Scientist: The target is a Mu transposase domain-containing protein from Bacillaceae, possibly just one domain of it: MGTVKPLFPTSRWESREVSKDCFISYLGNKYSVPFRFASQRVKIRVTLEQELEIYDELECIAQHPLISEKAKMSMKAEHFEGIHSAKKRAEAKES

The starting nanobody, numbered sequentially along the chain, is: QVQLQESGGGLVQAGGSLRLSCKASGIIIGFFSVTWYRQAPGKERELVALITISGYTATVDSVKGRFTISRDNVQNTVYLEMNNLKPEDTAVYYCNAFDTDDYRNYWGQGTQVTVSS

Backbone model:
Amino acid sequence: MGTVKPLFPTSRWESREVSKDCFISYLGNKYSVPFRFASQRVKIRVTLEQELEIYDELECIAQHPLISEKAKMSMKAEHFEGIHSAKKRAEAKES
Amino acid sequence: QVQLQESGGGLVQAGGSLRLSCKASGIIIGFFSVTWYRQAPGKERELVALITISGYTATVDSVKGRFTISRDNVQNTVYLEMNNLKPEDTAVYYCNAFDTDDYRNYWGQGTQVTVSS
Repeated sequence: MGTVKPLFPTSRWESREVSKDCFISYLGNKYSVPFRFASQRVKIRVTLEQELEIYDELECIAQHPLISEKAKMSMKAEHFEGIHSAKKRAEAKES
Repeated sequence: QVQLQESGGGLVQAGGSLRLSCKASGIIIGFFSVTWYRQAPGKERELVALITISGYTATVDSVKGRFTISRDNVQNTVYLEMNNLKPEDTAVYYCNAFDTDDYRNYWGQGTQVTVSS
């Protein structure tokens, strides 16, 4: 039976709200998050490899290379996969 | 009834340009995030470009610098300007409007883009 390597105690965790567009903001840039987490709070950290990791509880739900510029977006297409099948569609109002 | 209608596709020579339109009725397009997807024969549908409710835009690396997504709230329309087209851009292009408050998700019927060499 193997053991899961724990996160290093010196990791810095920050909290962010996921926008209804499915992005979080960090240091002037935006990073996508899987659509099911829209409008929820998530935890983030930067790894030694300069990756931005995004967590829900203990689950890493997204990972992006950290952007060194400003006003840029990092988008992972898989974060929007299945949005049309995840829940019932809203019906259009009849006239 | 909600409808998204794509238009502006067609046959174009490599290096050419097209502008696709996604006109919405039954919703106000500016309350949704809008994406353009494309699907080539035998391939999975892939995301190409996104415009957020706030107006931020993003494109995938394969079209960066060549495609621009924009929105006209008065015309209730989202556009995809495609420049320097390549044969690998050949696909049916779909627009998708989504919001995550109640997970509404609408698709258009698609418009064919064919880029000849």

Colleague: Every structure here, and every verdict on whether binding rises, falls or holds, comes from computation rather than measurement.

Scientist: What does histidine in place of Phe98, in the nanobody's CDR3, do?

Colleague: Predicted affinity decreases. Histidine is smaller and more polar, so it may offer less hydrophobic surface. However, neither this candidate nor the parent sequence can be placed reliably on the target, which makes such comparisons tentative.

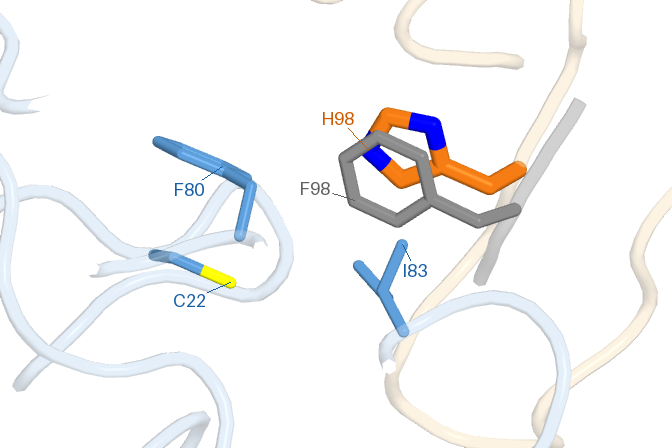
Histidine in place of Phe98 near target Cys22, Phe80 and Ile83, with the old side chain gray, the new one orange and target residues blue. Dashes in these pictures mark polar contacts in a single prediction; a bond that most other predictions lack is treated as absent in the text.

Scientist: And arginine in place of Thr52, in CDR2?

Colleague: That is predicted to weaken binding. A long, charged side chain replaces a compact one, but the binding geometry is too uncertain to say whether size or charge matters.

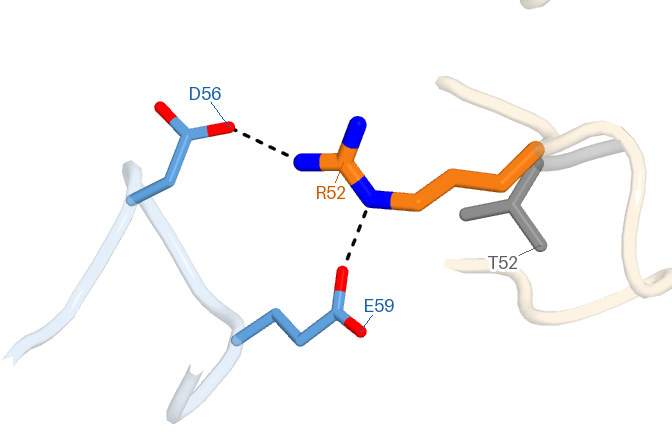
Arginine in place of Thr52, with target Asp56 and Glu59.

Scientist: What about asparagine in place of Asp101 together with glycine in place of Tyr103?

Colleague: The pair is predicted to destabilize the complex. CDR3 loses both a negative charge and an aromatic ring, and with no dependable contacts to compare, neither loss can be singled out.

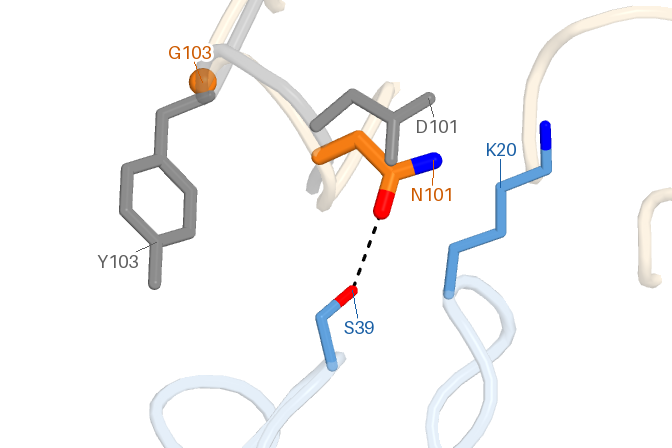
Asparagine in place of Asp101 and glycine in place of Tyr103, with target Lys20 and Ser39.

Scientist: Suppose the only mutation is aspartate in place of Tyr103.

Colleague: Predicted affinity decreases. The nanobody's placement remains unresolved, though a short, charged side chain may be a poor substitute for a broad ring.

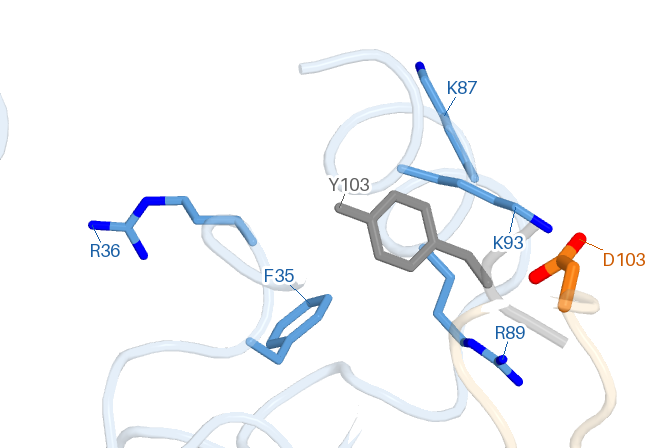
Aspartate in place of Tyr103, with target Phe35, Arg36, Lys87, Arg89 and Lys93.

Scientist: How does phenylalanine in place of Tyr103 compare?

Colleague: Predicted binding is about unchanged, so the parent sequence stays. Phenylalanine keeps the ring and drops only the hydroxyl. Alongside the aspartate result, that suggests the ring matters more, although the geometry is still uncertain.

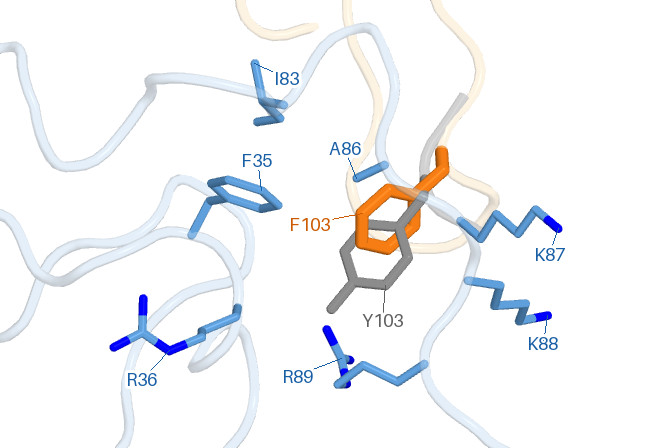
Phenylalanine in place of Tyr103, with target Phe35, Arg36, Ile83 and Ala86 through Arg89.

Scientist: What happens with aspartate in place of Thr100, also in CDR3?

Colleague: It is predicted to weaken binding. Burying a carboxylate can be costly unless it finds a suitable partner, but there is no trustworthy structure to show whether that applies here.

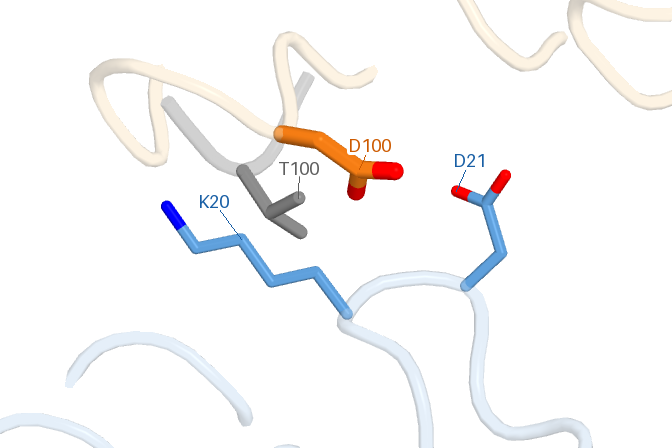
Aspartate in place of Thr100, with target Lys20 and Asp21.

Scientist: And phenylalanine in place of Tyr106, at the end of that loop?

Colleague: Predicted affinity holds about level, and the mutation is not kept. The phenylalanine makes no consistent contact with the target, which may be why the missing hydroxyl matters little.

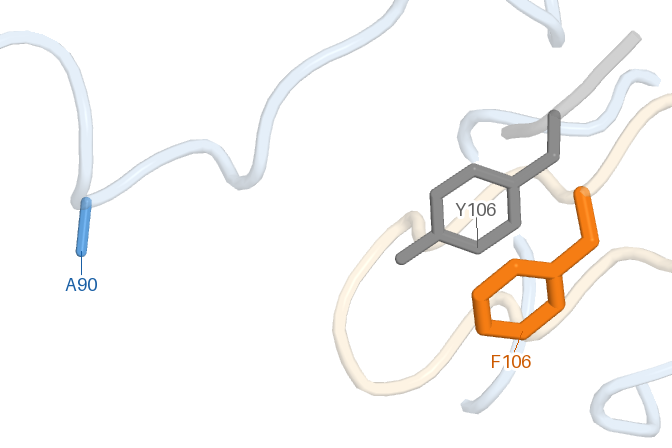
Phenylalanine in place of Tyr106, with target Ala90.

Scientist: What if arginine in place of Thr52 is combined with tyrosine in place of Phe98?

Colleague: Together they are predicted to destabilize the complex, and no reliable arrangement emerges. The arginine is unfavorable by itself, so this says little about the added hydroxyl at position 98.

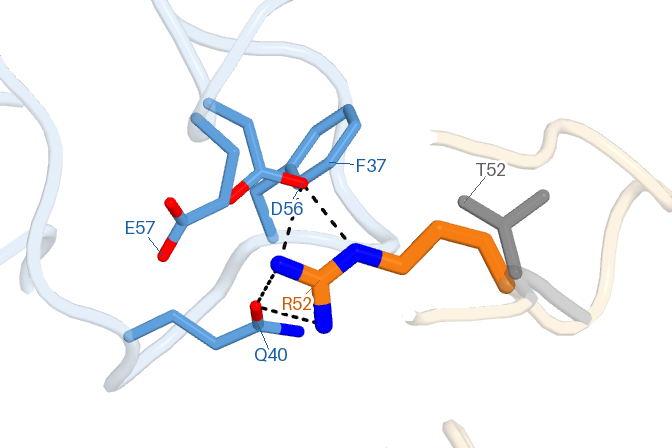
Arginine in place of Thr52, with target Phe37, Gln40, Asp56 and Glu57.

Scientist: How about leucine in place of Tyr56, in CDR2?

Colleague: Predicted binding stays much the same. A branched hydrophobic side chain seems tolerated here, but with both structures in doubt, the contacts offer no explanation. The starting nanobody remains the parent sequence.

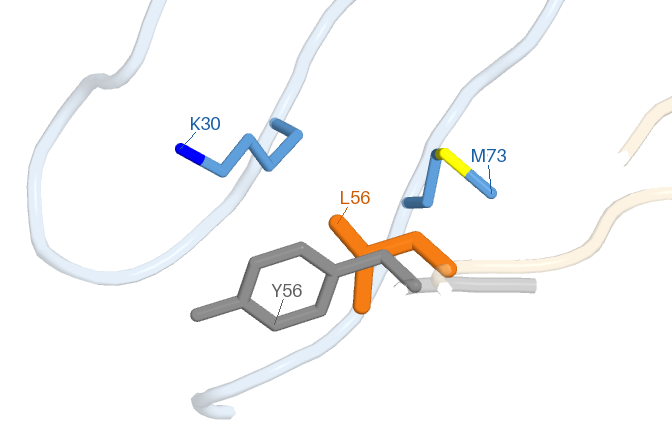
Leucine in place of Tyr56, with target Lys30 and Met73.

Scientist: What does valine in place of Leu50, also in CDR2, do?

Colleague: Predicted affinity increases, and this candidate becomes the parent sequence. The nanobody now settles into a defined position, with Val50 against Phe80 on a target helix. Valine is still hydrophobic but is one carbon shorter, which may let the surrounding surfaces fit together more closely.

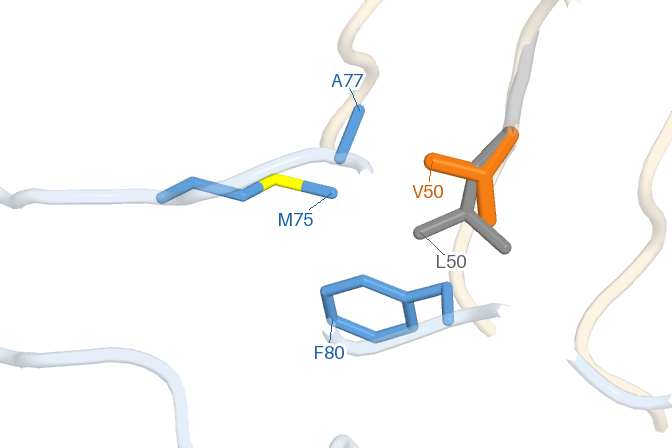
Valine in place of Leu50, with target Met75, Ala77 and Phe80.

Scientist: From there, what about leucine in place of Val50, with asparagine in place of Asp102 in CDR3?

Colleague: Predicted affinity decreases sharply. In the parent sequence, Val50 rests on target Phe80 while Asp102 only grazes target Arg89, and the candidate loses that defined placement. Leucine is the likelier cause, given the previous comparison, though the asparagine may contribute.

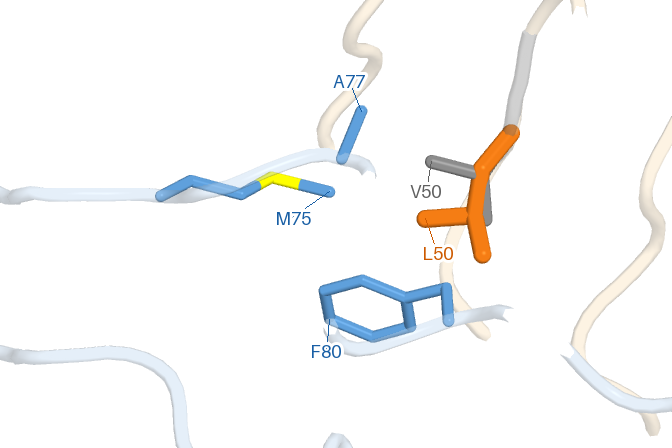
Leucine in place of Val50, with target Met75, Ala77 and Phe80.

Scientist: And phenylalanine in place of Tyr56, plus isoleucine in place of Arg104 in CDR3?

Colleague: These are predicted to weaken binding. Tyr56 lies against target Phe23 and Met73, and Arg104 just brushes target Arg89. With both replaced, the docking becomes uncertain. Either the lost hydroxyl or the exchange of a charged residue for a hydrophobic one could be responsible.

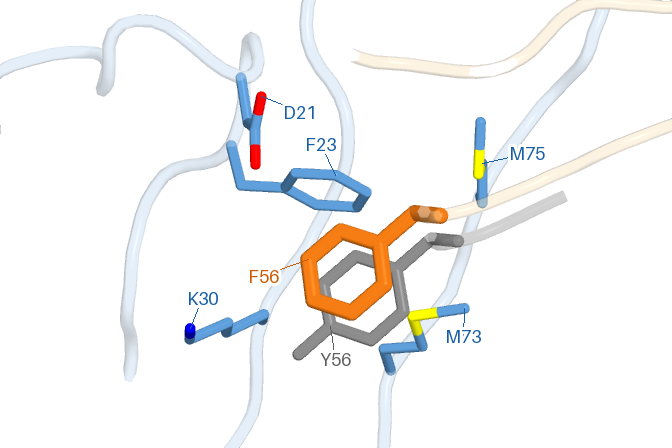
Phenylalanine in place of Tyr56, with target Asp21, Phe23, Lys30, Met73 and Met75.

Scientist: What comes of threonine in place of Ile53, in CDR2?

Colleague: Predicted affinity is essentially unchanged, so isoleucine stays. Both residues hydrogen-bond to target Asp21 through their backbone. Threonine adds a side-chain bond to Asp21 but gives up isoleucine's packing against target Lys20. Elsewhere, the nanobody gains contacts with target His84 and Met75 and loses some with Arg36, Ile83 and Arg89. The gains and losses may simply cancel.

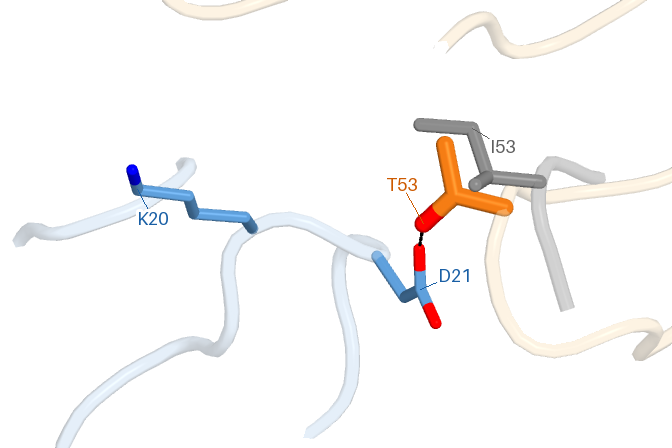
Threonine in place of Ile53, with target Lys20 and Asp21.

Scientist: Consider asparagine in place of Thr52 and tryptophan in place of Ala58, both in CDR2.

Colleague: They are predicted to destabilize the complex severely. Thr52 nestles against target Asp21 and Phe80, and Ala58 against target Met75 and Ala77, whereas the candidate has no convincing fit. Tryptophan may be too bulky, or asparagine too polar beside Phe80, but their effects cannot be separated.

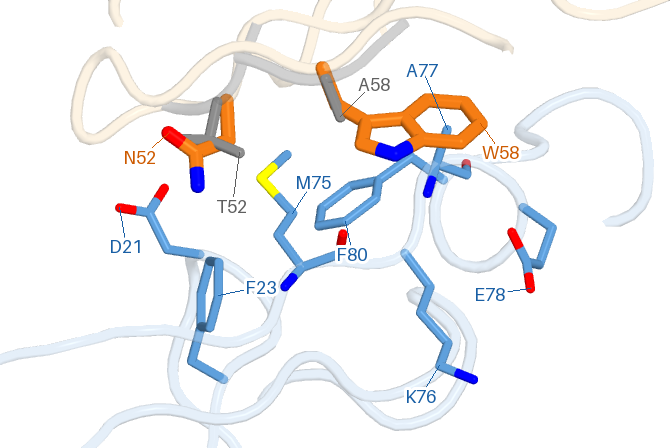
Asparagine in place of Thr52 and tryptophan in place of Ala58, with target Asp21, Phe23, Met75 through Glu78, and Phe80.

Scientist: What about phenylalanine in place of Thr100?

Colleague: It is predicted to strengthen binding greatly, giving a new parent sequence. Threonine hydrogen-bonds to the backbone of target Lys20 and touches target Ala38. Phenylalanine gives up that bond but reaches across Lys20, Cys22, Phe35, Ala38 and Ile83. Covering this largely nonpolar patch probably outweighs the lost bond, and it fits the poor showing of aspartate here.

Elsewhere, the nanobody's Tyr37 engages target His84 and Val50 reaches target Met75, while Phe98 leaves target Phe35 and Tyr103 leaves target Arg36 and Arg89. The His84 and Met75 contacts also appear with threonine at position 53, with no net benefit, so the new ring's own packing is the likelier explanation.

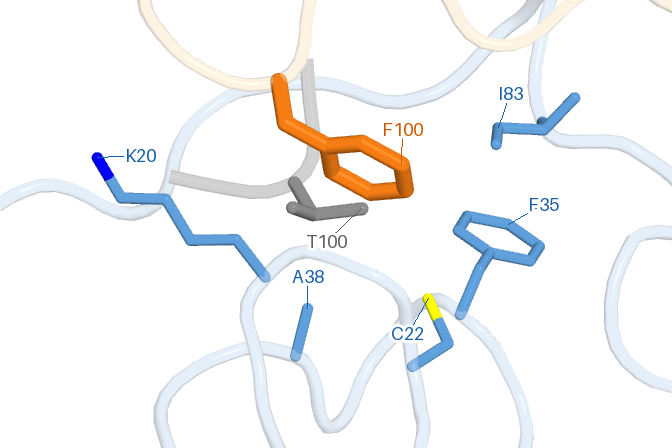
Phenylalanine in place of Thr100, with target Lys20, Cys22, Phe35, Ala38 and Ile83.

Scientist: How does that sequence respond to threonine in place of Asp102 and arginine in place of Tyr103?

Colleague: Predicted affinity decreases steeply. Asp102 only skims target Lys88, but Tyr103 lies along target Ala86, Lys87 and Lys88. Neither replacement keeps a stable contact, and the nanobody's Phe98 also loses Ala86. A ring can rest on the hydrocarbon part of lysine side chains, whereas arginine may be repelled by their charge. That is only an inference, since the mutations come together.

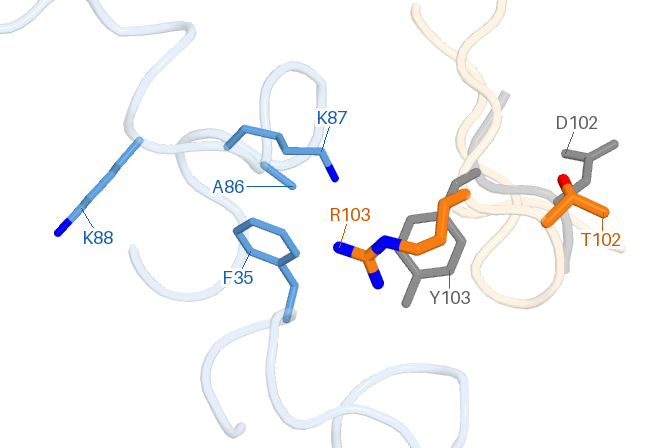
Threonine in place of Asp102 and arginine in place of Tyr103, with target Phe35, Ala86, Lys87 and Lys88.

Scientist: And tryptophan in place of Val50?

Colleague: That is predicted to weaken binding. Valine touches target Met75 and Phe80, but tryptophan keeps only Met75, and the nanobody shifts. Its Leu47 loses target Phe80 and Glu81, and Thr52 loses a hydrogen bond to target Asp21. New contacts from CDR3 and nearby Asn96 to target Asp21 and His84 evidently fail to compensate. Since leucine also trails valine, room here seems limited.

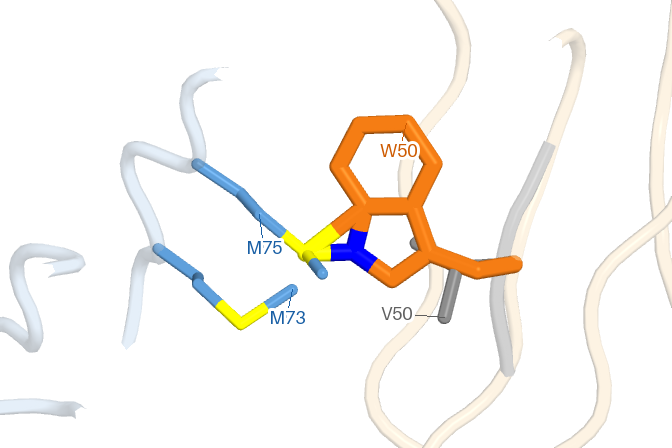
Tryptophan in place of Val50, with target Met73 and Met75.

Scientist: What about alanine in place of Ser54, in CDR2, along with arginine in place of Tyr103?

Colleague: A large decrease in affinity is predicted. Alanine keeps the backbone hydrogen bond to target Asp21 but lacks the hydroxyl for serine's side-chain bond. Arginine again fails to hold the target's Ala86 to Lys88 stretch. Both candidates with Arg103 fare much worse, which casts suspicion on it, though the serine's loss may count too.

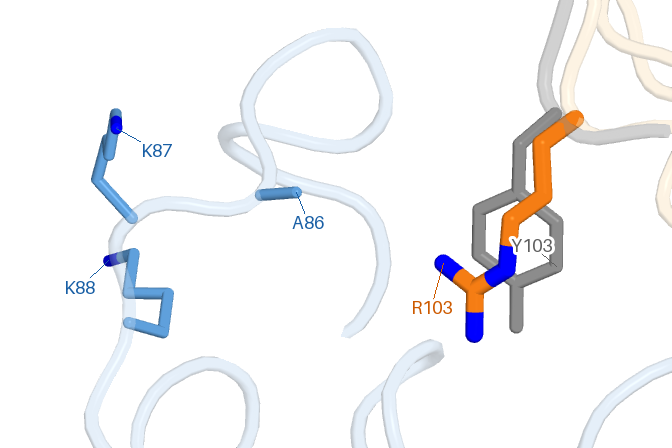
Arginine in place of Tyr103, with target Ala86, Lys87 and Lys88.

Scientist: And alanine in place of Ser33, in CDR1, with threonine in place of Asp102?

Colleague: The pair is predicted to stabilize the complex, and both are kept. Ser33 makes marginal contact with target Ile83, and alanine makes none consistently. Thr102 grazes target Lys88 just as aspartate does, while the nanobody's Leu47 trades target Phe80 for Ala77. These small changes do not explain the gain, and neither mutation can take the credit alone. Thr102 is at least tolerated here, which points further toward Arg103 as the problem in their earlier pairing.

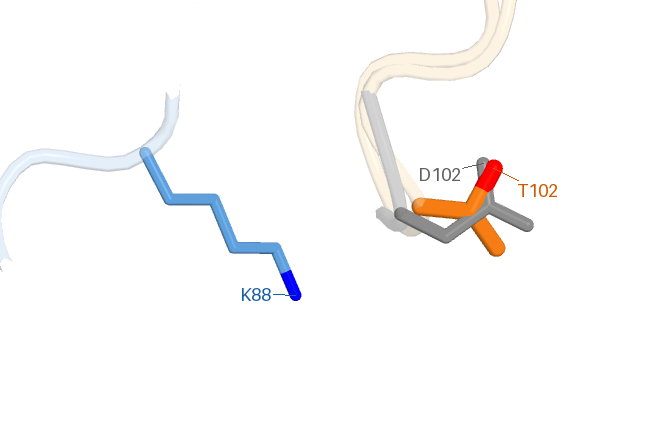
Threonine in place of Asp102, with target Lys88.

Scientist: Which design comes out best overall?

Colleague: That last candidate, which carries Ala33, Val50, Phe100 and Thr102: QVQLQESGGGLVQAGGSLRLSCKASGIIIGFFAVTWYRQAPGKERELVAVITISGYTATVDSVKGRFTISRDNVQNTVYLEMNNLKPEDTAVYYCNAFDFDTYRNYWGQGTQVTVSS

It is predicted to bind far more strongly than the starting nanobody, although the modelled interface is only moderately certain.

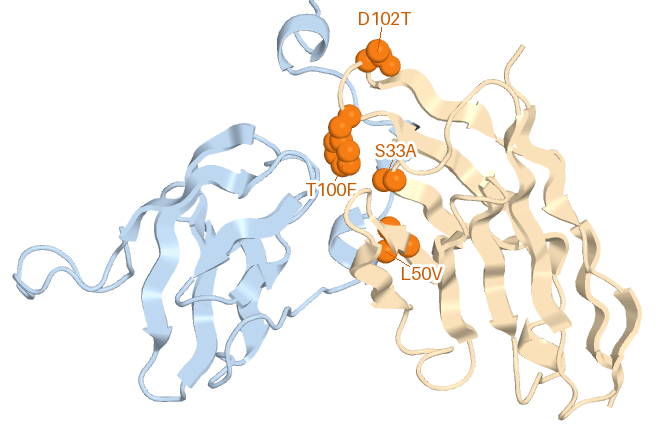
The whole final complex, with the target pale blue, the nanobody pale orange and the side chains that differ from the start as orange spheres.

Scientist: So what does this target want from a binder?

Colleague: The predictions favor hydrophobic side chains sized to their sites. The clearest cases are phenylalanine at nanobody position 100, covering target Lys20, Cys22, Ala38 and Ile83, and a compact valine at 50, against target Met75, Ala77 and Phe80. They also favor keeping a ring at 103, along target Ala86 to Lys88, and Phe98, beside target Ile83 and Ala86. The nanobody's Tyr56 covers target Phe23, Lys30 and Met73, while its small Ala58 fits against Met75 and Ala77.

Polar contacts accompany that packing in the model. The nanobody's Thr52, Ser54 and the backbone of Ile53 hydrogen-bond to target Asp21, and its Asp101 forms a salt bridge with target Lys20. Its Tyr37, Asn105 and Trp107 gather around target His84, though those positions are never varied.

The predictions argue against leucine or tryptophan at 50, arginine at 52, histidine at 98, and aspartate at 100 or 103, although several of those comparisons rest on uncertain structures. Arginine at 103 and tryptophan at 58 also look unfavorable, but both appear only alongside other mutations.